Changes to a nanobody designed against a Lacticaseibacillus DUF2187 protein

The target was a DUF2187 domain-containing protein from Lacticaseibacillus, with this sequence: MDAITRDAIVACAANGNMEHDFIGQVVKVYENSALVQILEHHADDRMNARELLHQVVISLRQMTVMTPGRPAEEEAAEALESVG

The starting nanobody, numbered sequentially along its chain: QVQLQESGGGLVQAGGSLRLSCAASGSKTAILYGGWYRQAPGKEREFVAGIGISGRTNYADSVKGRFTISRDNAKNTVYLQMNSLKPEDTAVYYCAVNEIYDYDEVPIEPSEMNYWGQGTQVTVSS

Folding the sequences together gives this model.
């Protein structure tokens, strides 16, 4: 069970914006979701991905980490530094 | 800045095999898309094979069934296994990588690839 952090590569389940599962890179993590850069998608989602400018906000519960991103400790440290 | 080092080229008789390797260094992020291109004398550089982060592959029609692209993410390396080589496969082979891509745009044009190796010569004699 890997934490979802910036730069992680994630497999994302189909949702209201993408008709099929897709693969992306986490750009930014929110409380219950993340902004994901779409990297690979089903051919039937070509127009959907283009309309989204290849970025989509998707629920954390709909993604699985394929490659870990930045360590959770590093993310927390950076968040504390930017709040100040 | 990503630096690429190709190896594995050489002279081989028709029907033979070669395995090319492309090792990437100088980047802390994973190589997201890797590709092999080739250029014969007097011709434009052309796409040969590509592989995305998921392992999804694409091949030029002229090499399908004979060439296999693969990757080893732990070594940050992309490979091209070339079987049943023909004299027409003679070219300089280049690896190229991008740190961001849209798979919908594969095969990616050479002008759209950000990082290139120096190239390795493959010569197939009859």
């Amino acid at each position: 069970m890997d934490a979802i952090t910036r730069d992680a590569i994630v497999a994302c389940a189909a949702n209201g914006n993408m008709e099929h599962d897709f693969i992306g890179q986490v750009v930014k993590v929110y409380e219950n979701s993340a902004l994901v850069q779409i990297l690979e998608h089903h051919a039937d989602d070509r127009m959907n991905a283009r309309e989204l400018l290849h970025q989509v906000v998707i629920s954390l519960r709909q993604m699985t980490v394929m490659t870990p991103g930045r360590p959770a400790e590093e993310e927390a440290a950076e968040a504390l530094e930017s709040v100040g | 800045q990503v630096q690429l080092q190709e190896s594995g080229g050489g002279l081989v008789q028709a029907g033979g095999s070669l395995r090319l390797s492309c090792a990437a260094s100088g980047s802390k992020t994973a190589i997201l898309y890797g590709g092999w291109y080739r250029q014969a004398p007097g011709k434009e550089r052309e796409f040969v094979a590509g592989i995305g982060i998921s392992g999804r592959t694409n091949y030029a029609d002229s090499v399908k069934g004979r060439f296999t692209i693969s990757r080893d993410n732990a070594k940050n390396t992309v490979y091209l296994q070339m079987n049943s080589l023909k004299p027409e496969d003679t070219a300089v082979y280049y690896c190229a990588v991008n740190e961001i891509y849209d798979y919908d745009e594969v095969p990616i044009e050479p002008s759209e690839m950000n990082y290139w190796g120096q190239g390795t010569q493959v010569t197939v004699s009859s």

All structures here were modeled, and every effect on binding is a prediction, not a measurement.

Binding with T29F/A30L/G52L was predicted to improve. The starting nanobody had no reliable placement on the target, but now Leu30 in CDR1 rested against target Ile9 and Leu52 in CDR2 against target Glu40, while Phe29 found no lasting partner. The added nonpolar surface may have helped it settle. All three changes were kept.

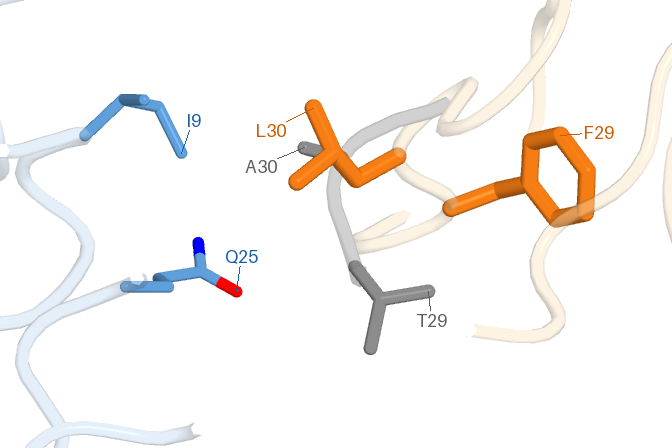
A30L and T29F near target Ile9 and Gln25, the old binder overlaid on the new pose, with old side chains gray, new ones orange and target residues blue. Only one of the repeated predictions is pictured each time, with dashes for its possible hydrogen bonds; the text counts only contacts that most of the models share.

The predicted outcome of L30F/S54H/Y103H was a large loss of binding. Binder Ser54 had touched target Ile23 and hydrogen-bonded to target Glu40, while Tyr103 in CDR3 had paired its backbone with target Leu39 and His41. With both replaced, along with Leu30, the model could no longer place the nanobody reliably.

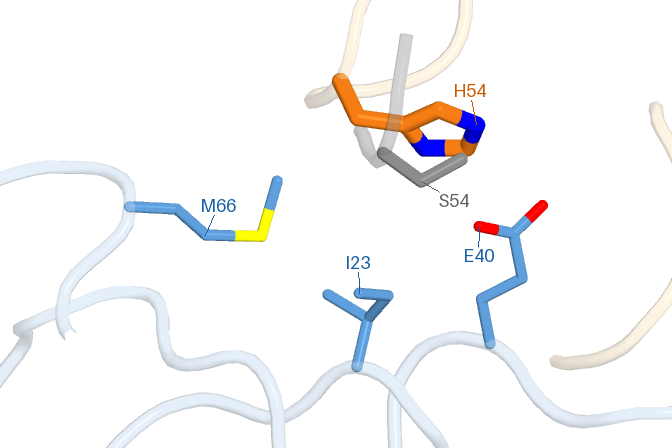
S54H with target Ile23, Glu40 and Met66.

The S54Y/Y101R/D104L variant was expected to bind far less avidly than the best design so far, and its position was uncertain. Binder Tyr101 had lain against target Gln37 and Leu39, and binder Asp104 against target His41 and Ala43. A tyrosine may also have been too bulky for the serine's place.

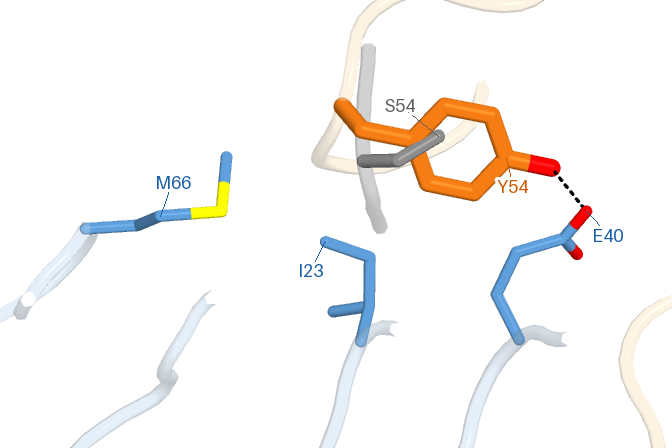
S54Y beside target Ile23, Glu40 and Met66.

With S54Q/R56P/D102E included, the binder was expected to fall far short of the best design so far. Binder Ser54 and Arg56 had both held target Glu40, the arginine through a salt bridge that proline cannot make. Binder Asp102 had hydrogen-bonded to target Leu39, His41 and His54. No clear binding mode remained.

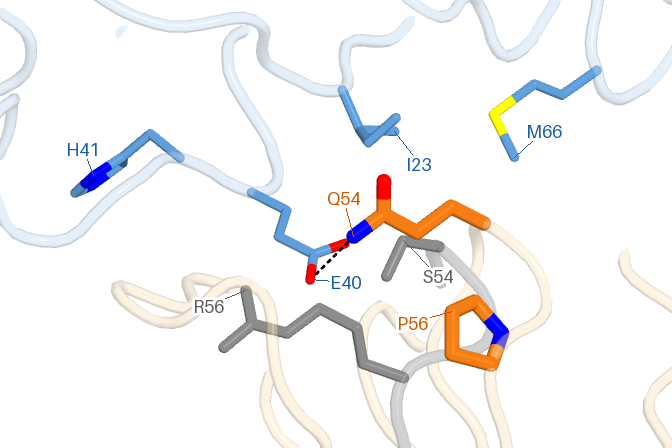
S54Q and R56P with target Ile23, Glu40, His41 and Met66.

Predicted binding worsened with L30A/L52A/Y101S. This step shortened three side chains that had covered target Ile9, Glu40, Gln37 and Leu39, and the placement became doubtful. Giving up so much buried surface at once was a plausible cause.

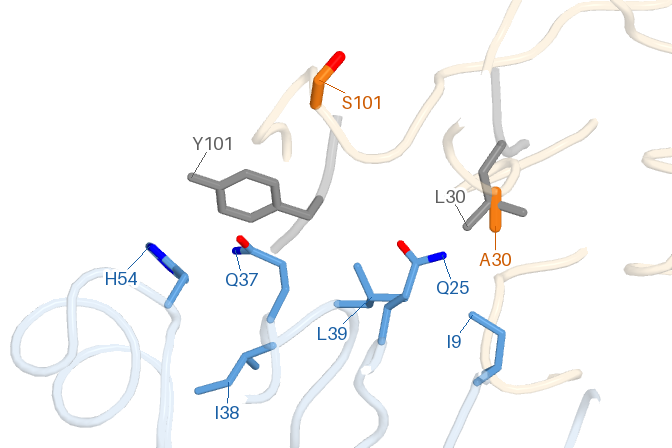
Y101S and L30A overlaid on the earlier pose, near target Ile9, Gln37 and Leu39.

For L30K/L52F/Y103F, the computed outcome was a loss of binding, with no dependable docking. A charged lysine replaced the leucine against target Ile9, and a rigid ring replaced the one against target Glu40. Binder Phe103 could in principle have kept the tyrosine's backbone bonds, so those did not explain the loss.

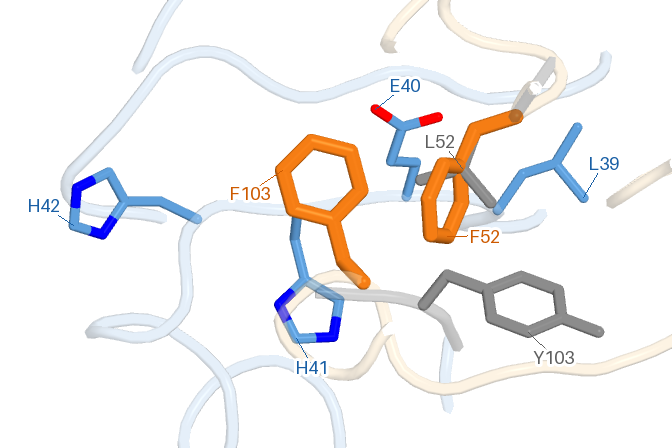
Y103F and L52F overlaid on the earlier pose, near target Leu39, Glu40, His41 and His42.

The S54T/Y103R/D104E variant was predicted to bind much less avidly than the best design so far and had no settled position. Threonine retains the hydroxyl available for bonding to target Glu40, but adds a branch that might crowd it. The two CDR3 changes beside target His41 could equally have been responsible.

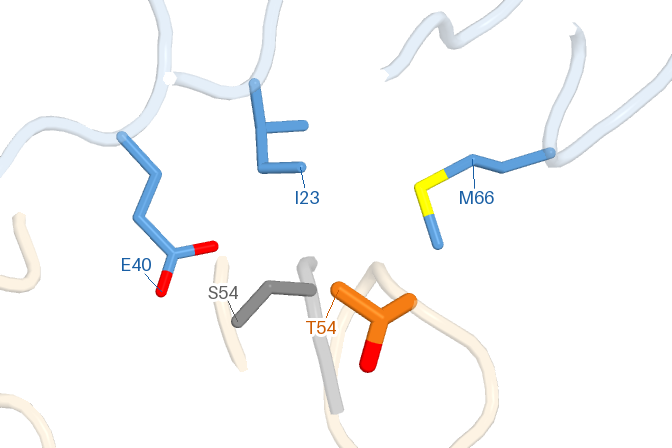
S54T with target Ile23, Glu40 and Met66.

Carrying L30F/L52F/Y103H, the binder was expected to underperform the best design so far. Rings replaced the leucines against target Ile9 and Glu40, histidine replaced the tyrosine paired with target Leu39 and His41, and the fit became uncertain. The loss was milder than with L30F/S54H/Y103H, hinting that binder position 54 was less forgiving than 52.

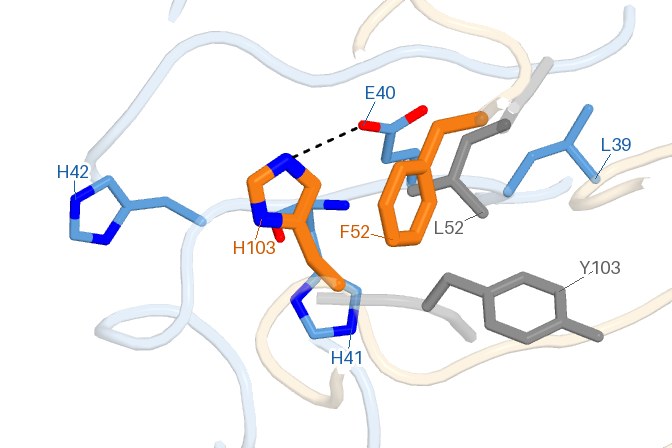
Y103H and L52F with target Leu39, Glu40, His41 and His42.

Modeled binding worsened sharply with L32Q/S54W/D104K, and no trustworthy placement emerged. Binder Leu32 had made a nonpolar contact with target Leu39, for which glutamine is less suited. The step also put the largest side chain in the place of binder Ser54 and reversed the charge beside target His41 and Ala43.

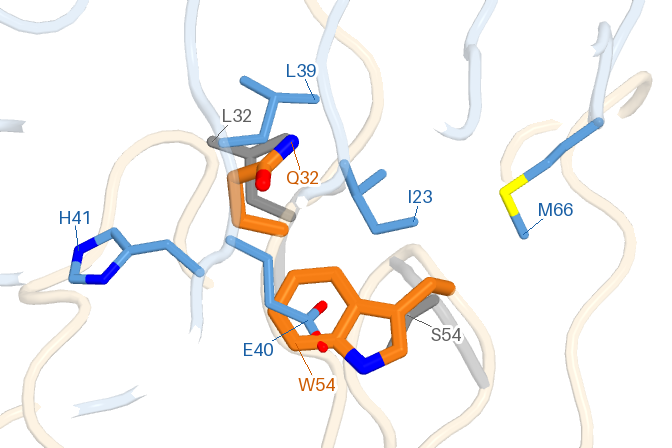
S54W and L32Q overlaid on the earlier pose, near target Ile23, Leu39 and Glu40.

The expected outcome of L30Q/I53L/Y103R was weaker binding. Binder Ile53 had nestled against target Ile23 and Glu40, and leucine offers the same volume in a different shape. With the binder residues facing target Ile9 and His41 also replaced, and the complex poorly defined, the cause could not be singled out.

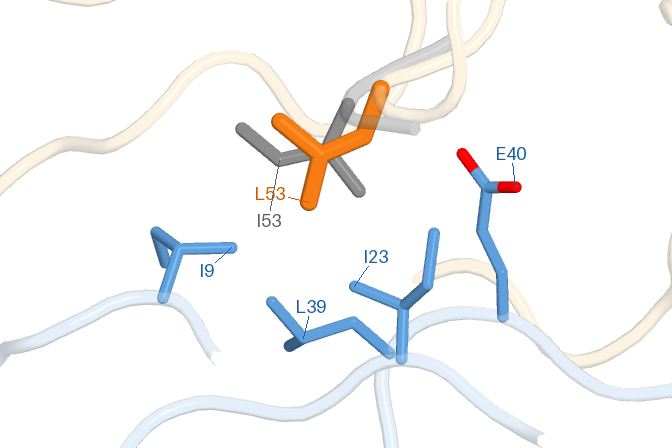
I53L with target Ile9, Ile23, Leu39 and Glu40.

The L52I/Y101P/D102R variant was predicted to bind less avidly than the best design so far, and its docking was ambiguous. Besides reshaping the contact with target Glu40, it put a proline next to the binder's backbone bond with target Leu39, which may have distorted CDR3. Arginine also replaced the aspartate that had bonded to target His41 and His54.

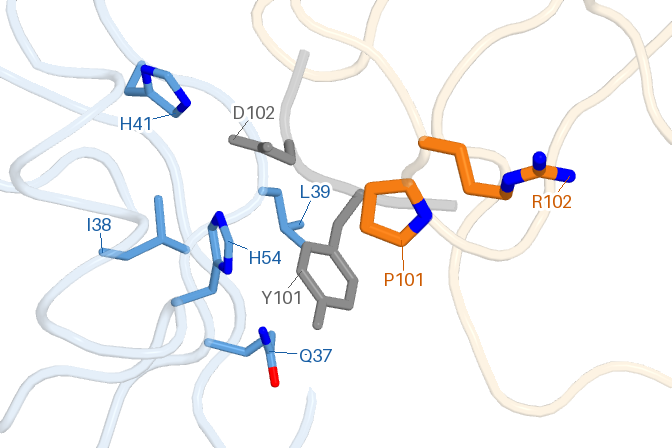
D102R and Y101P overlaid on the earlier pose, near target Leu39, His41 and His54.

With Y101A/D102F/E109D included, the binder was predicted to track the best design so far closely. Binder Ala101 only grazed target Leu39, Phe102 leaned on target His54 without the aspartate's hydrogen bonds, and position 109 stayed out of contact. Binder Lys28 no longer sat near the like charge of target Arg70, perhaps offsetting those losses. The changes were not kept.

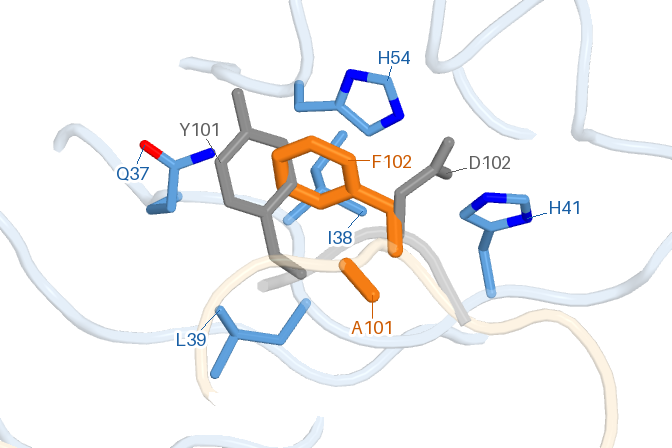
D102F and Y101A with target Gln37, Leu39, His41 and His54.

Binding with L30A/S54T/D102S was predicted to worsen greatly, and the nanobody lost its defined position. The step trimmed the side chain against target Ile9 and altered the hydrogen-bonding groups facing target Glu40, His41 and His54. Every replacement of binder Ser54 had accompanied a large loss, suggesting a tight site, although none was tested alone.

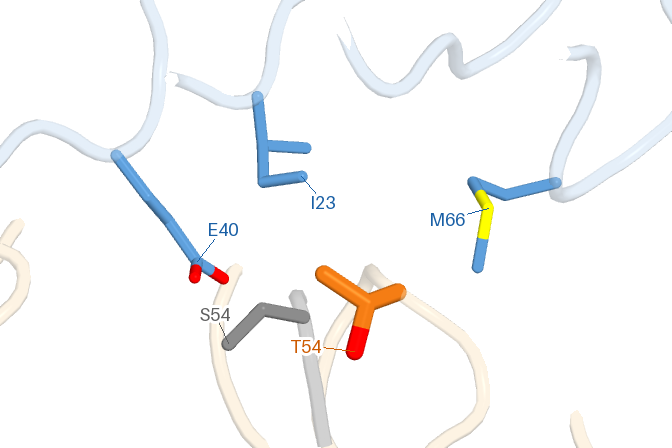
S54T next to target Ile23, Glu40 and Met66.

The modeled outcome of L30G/L52I/D104E was a large loss of binding, with no convincing placement. Glycine removed the side chain against target Ile9, isoleucine moved the branch facing target Glu40, and glutamate lengthened the acid beside target His41 and Ala43. Changes to binder Asp104 had also consistently accompanied large losses, here even with Ser54 intact.

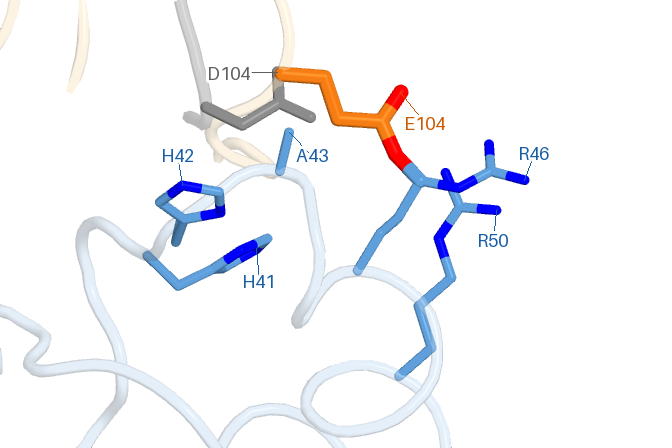
D104E with target His41, Ala43, Arg46 and Arg50.

The L32P/Y101A/P107K variant was expected to bind far more avidly than the best design so far. The nanobody shifted, and its Ala101 paired backbone to backbone with target Leu39 and His41. Binder Pro32 kept the contact with target Leu39, Lys107 had no steady partner, and Phe29 now lay across target Gln25, Val27 and Gln37.

Binder Lys28 left target Arg70, at the price of the Arg56 salt bridge to target Glu40 and the Ser54 contact with target Ile23. Removing the tyrosine may have let CDR3 approach the target strand differently, but Y101A had brought no gain with D102F/E109D, so its companions probably mattered. All three changes were carried forward.

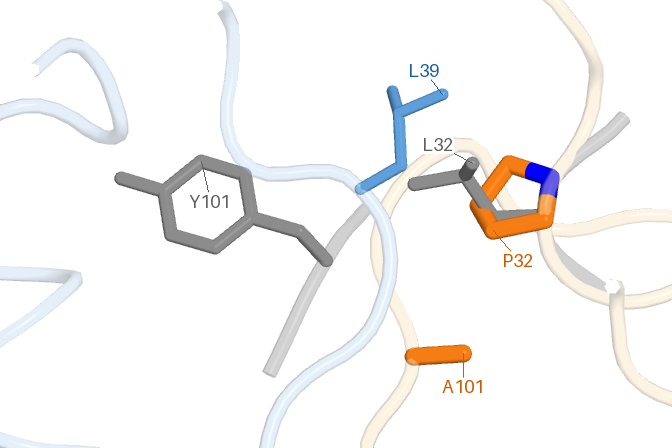
Y101A and L32P near target Leu39, with the old binder overlaid on the new pose.

With F29D/A101F/Y103I included, the binder was expected to lag far behind the best design so far, and it could not be placed with assurance. Aspartate put a charge where the ring of binder Phe29 had covered target Gln25, Val27, Gln37 and Leu39. Bulk at binder position 101 and branching at 103 may also have disturbed the backbone pairing with target His41.

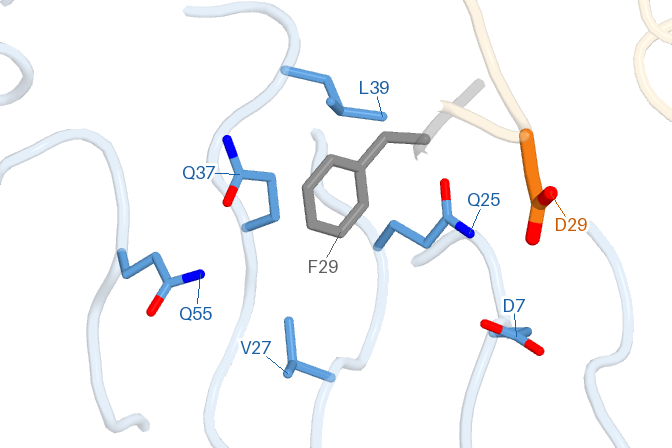
F29D overlaid on the earlier pose, near target Gln25, Val27, Gln37 and Leu39.

Predicted binding improved with L30A/I100E/D102F. Binder Glu100 still touched target His54, as the isoleucine had, and added a hydrogen bond to target His41. In the shifted complex, binder Asp102 had formed a salt bridge with target Arg46; Phe102 gave that up but lay against target His41, Ala43 and Arg46.

Binder Ala30 kept its backbone bond to target Gln25 and released target Ile9, which binder Ile53 and framework Asn73 took over. Ile53 also lost its contact with target Leu39 and traded a backbone bond to target Glu40 for close packing. That compensation may explain why alanine now served at position 30. All three changes were kept.

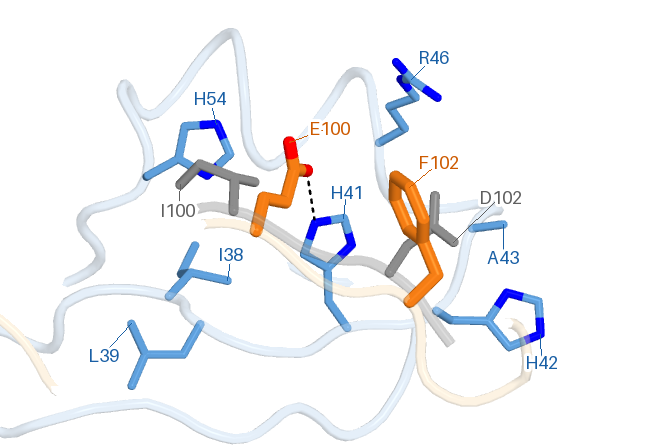
D102F and I100E with target His41, Ala43, Arg46 and His54.

The predicted outcome of A30L/I53R/F102Y was a large loss of binding despite new polar contacts. Binder Arg53 formed a salt bridge with target Glu40, Tyr102 hydrogen-bonded to target Arg46, and Glu100 to target His54. Binder Leu30 regained target Ile9 as position 53 lost it. However, binder Leu52 and Ser54 both let go of target Glu40, so the arginine may have displaced a better arrangement.

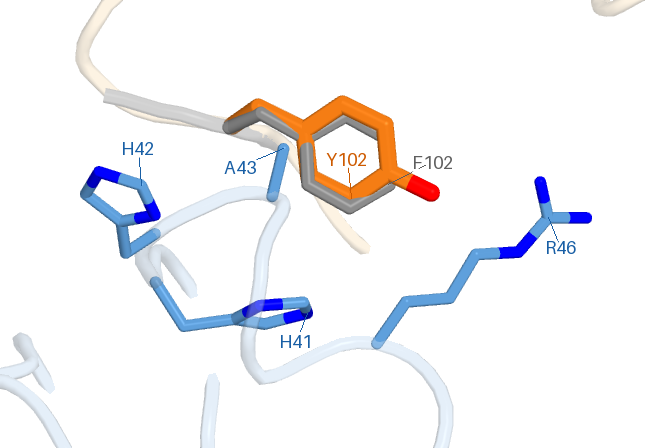
F102Y with target His41, His42, Ala43 and Arg46.

The best design overall came from the L30A/I100E/D102F step. It carried T29F/L32P/G52L/I100E/Y101A/D102F/P107K relative to the start, had a well-defined modeled interface, and was predicted to bind far better than the starting nanobody.

Its sequence: QVQLQESGGGLVQAGGSLRLSCAASGSKFAIPYGGWYRQAPGKEREFVAGILISGRTNYADSVKGRFTISRDNAKNTVYLQMNSLKPEDTAVYYCAVNEEAFYDEVKIEPSEMNYWGQGTQVTVSS

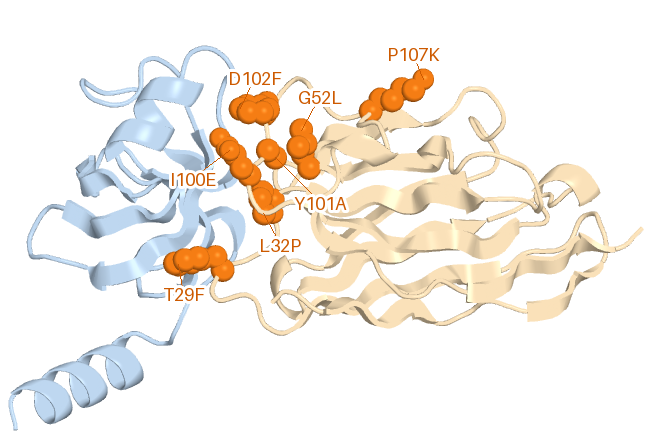
The whole final complex, with the target pale blue, the binder pale orange and side chains that differ from the start as orange spheres.

For this target, the predictions favored a CDR3 backbone paired with target Leu39 and His41, using a small alanine at binder position 101 and tyrosine at 103. Around that pairing they favored an acid at 100 bonded to target His41, and a nonpolar ring at 102 against target Ala43 and Arg46. In CDR1 they favored phenylalanine at 29 over target Gln25, Val27 and Gln37, a backbone bond from 30 to target Gln25, and proline at 32 against target Leu39.

In CDR2 they favored leucine at 52 and a small, hydrogen-bonding serine at 54 around target Glu40, with isoleucine at 53 covering target Ile9 and Ile23. They argued against enlarging binder Ser54, replacing Leu52, Tyr103 or Asp104, putting a charge at 29, or adding a salt bridge at the expense of the existing hold on target Glu40. Since the changes always came in groups, each of these preferences remained an inference.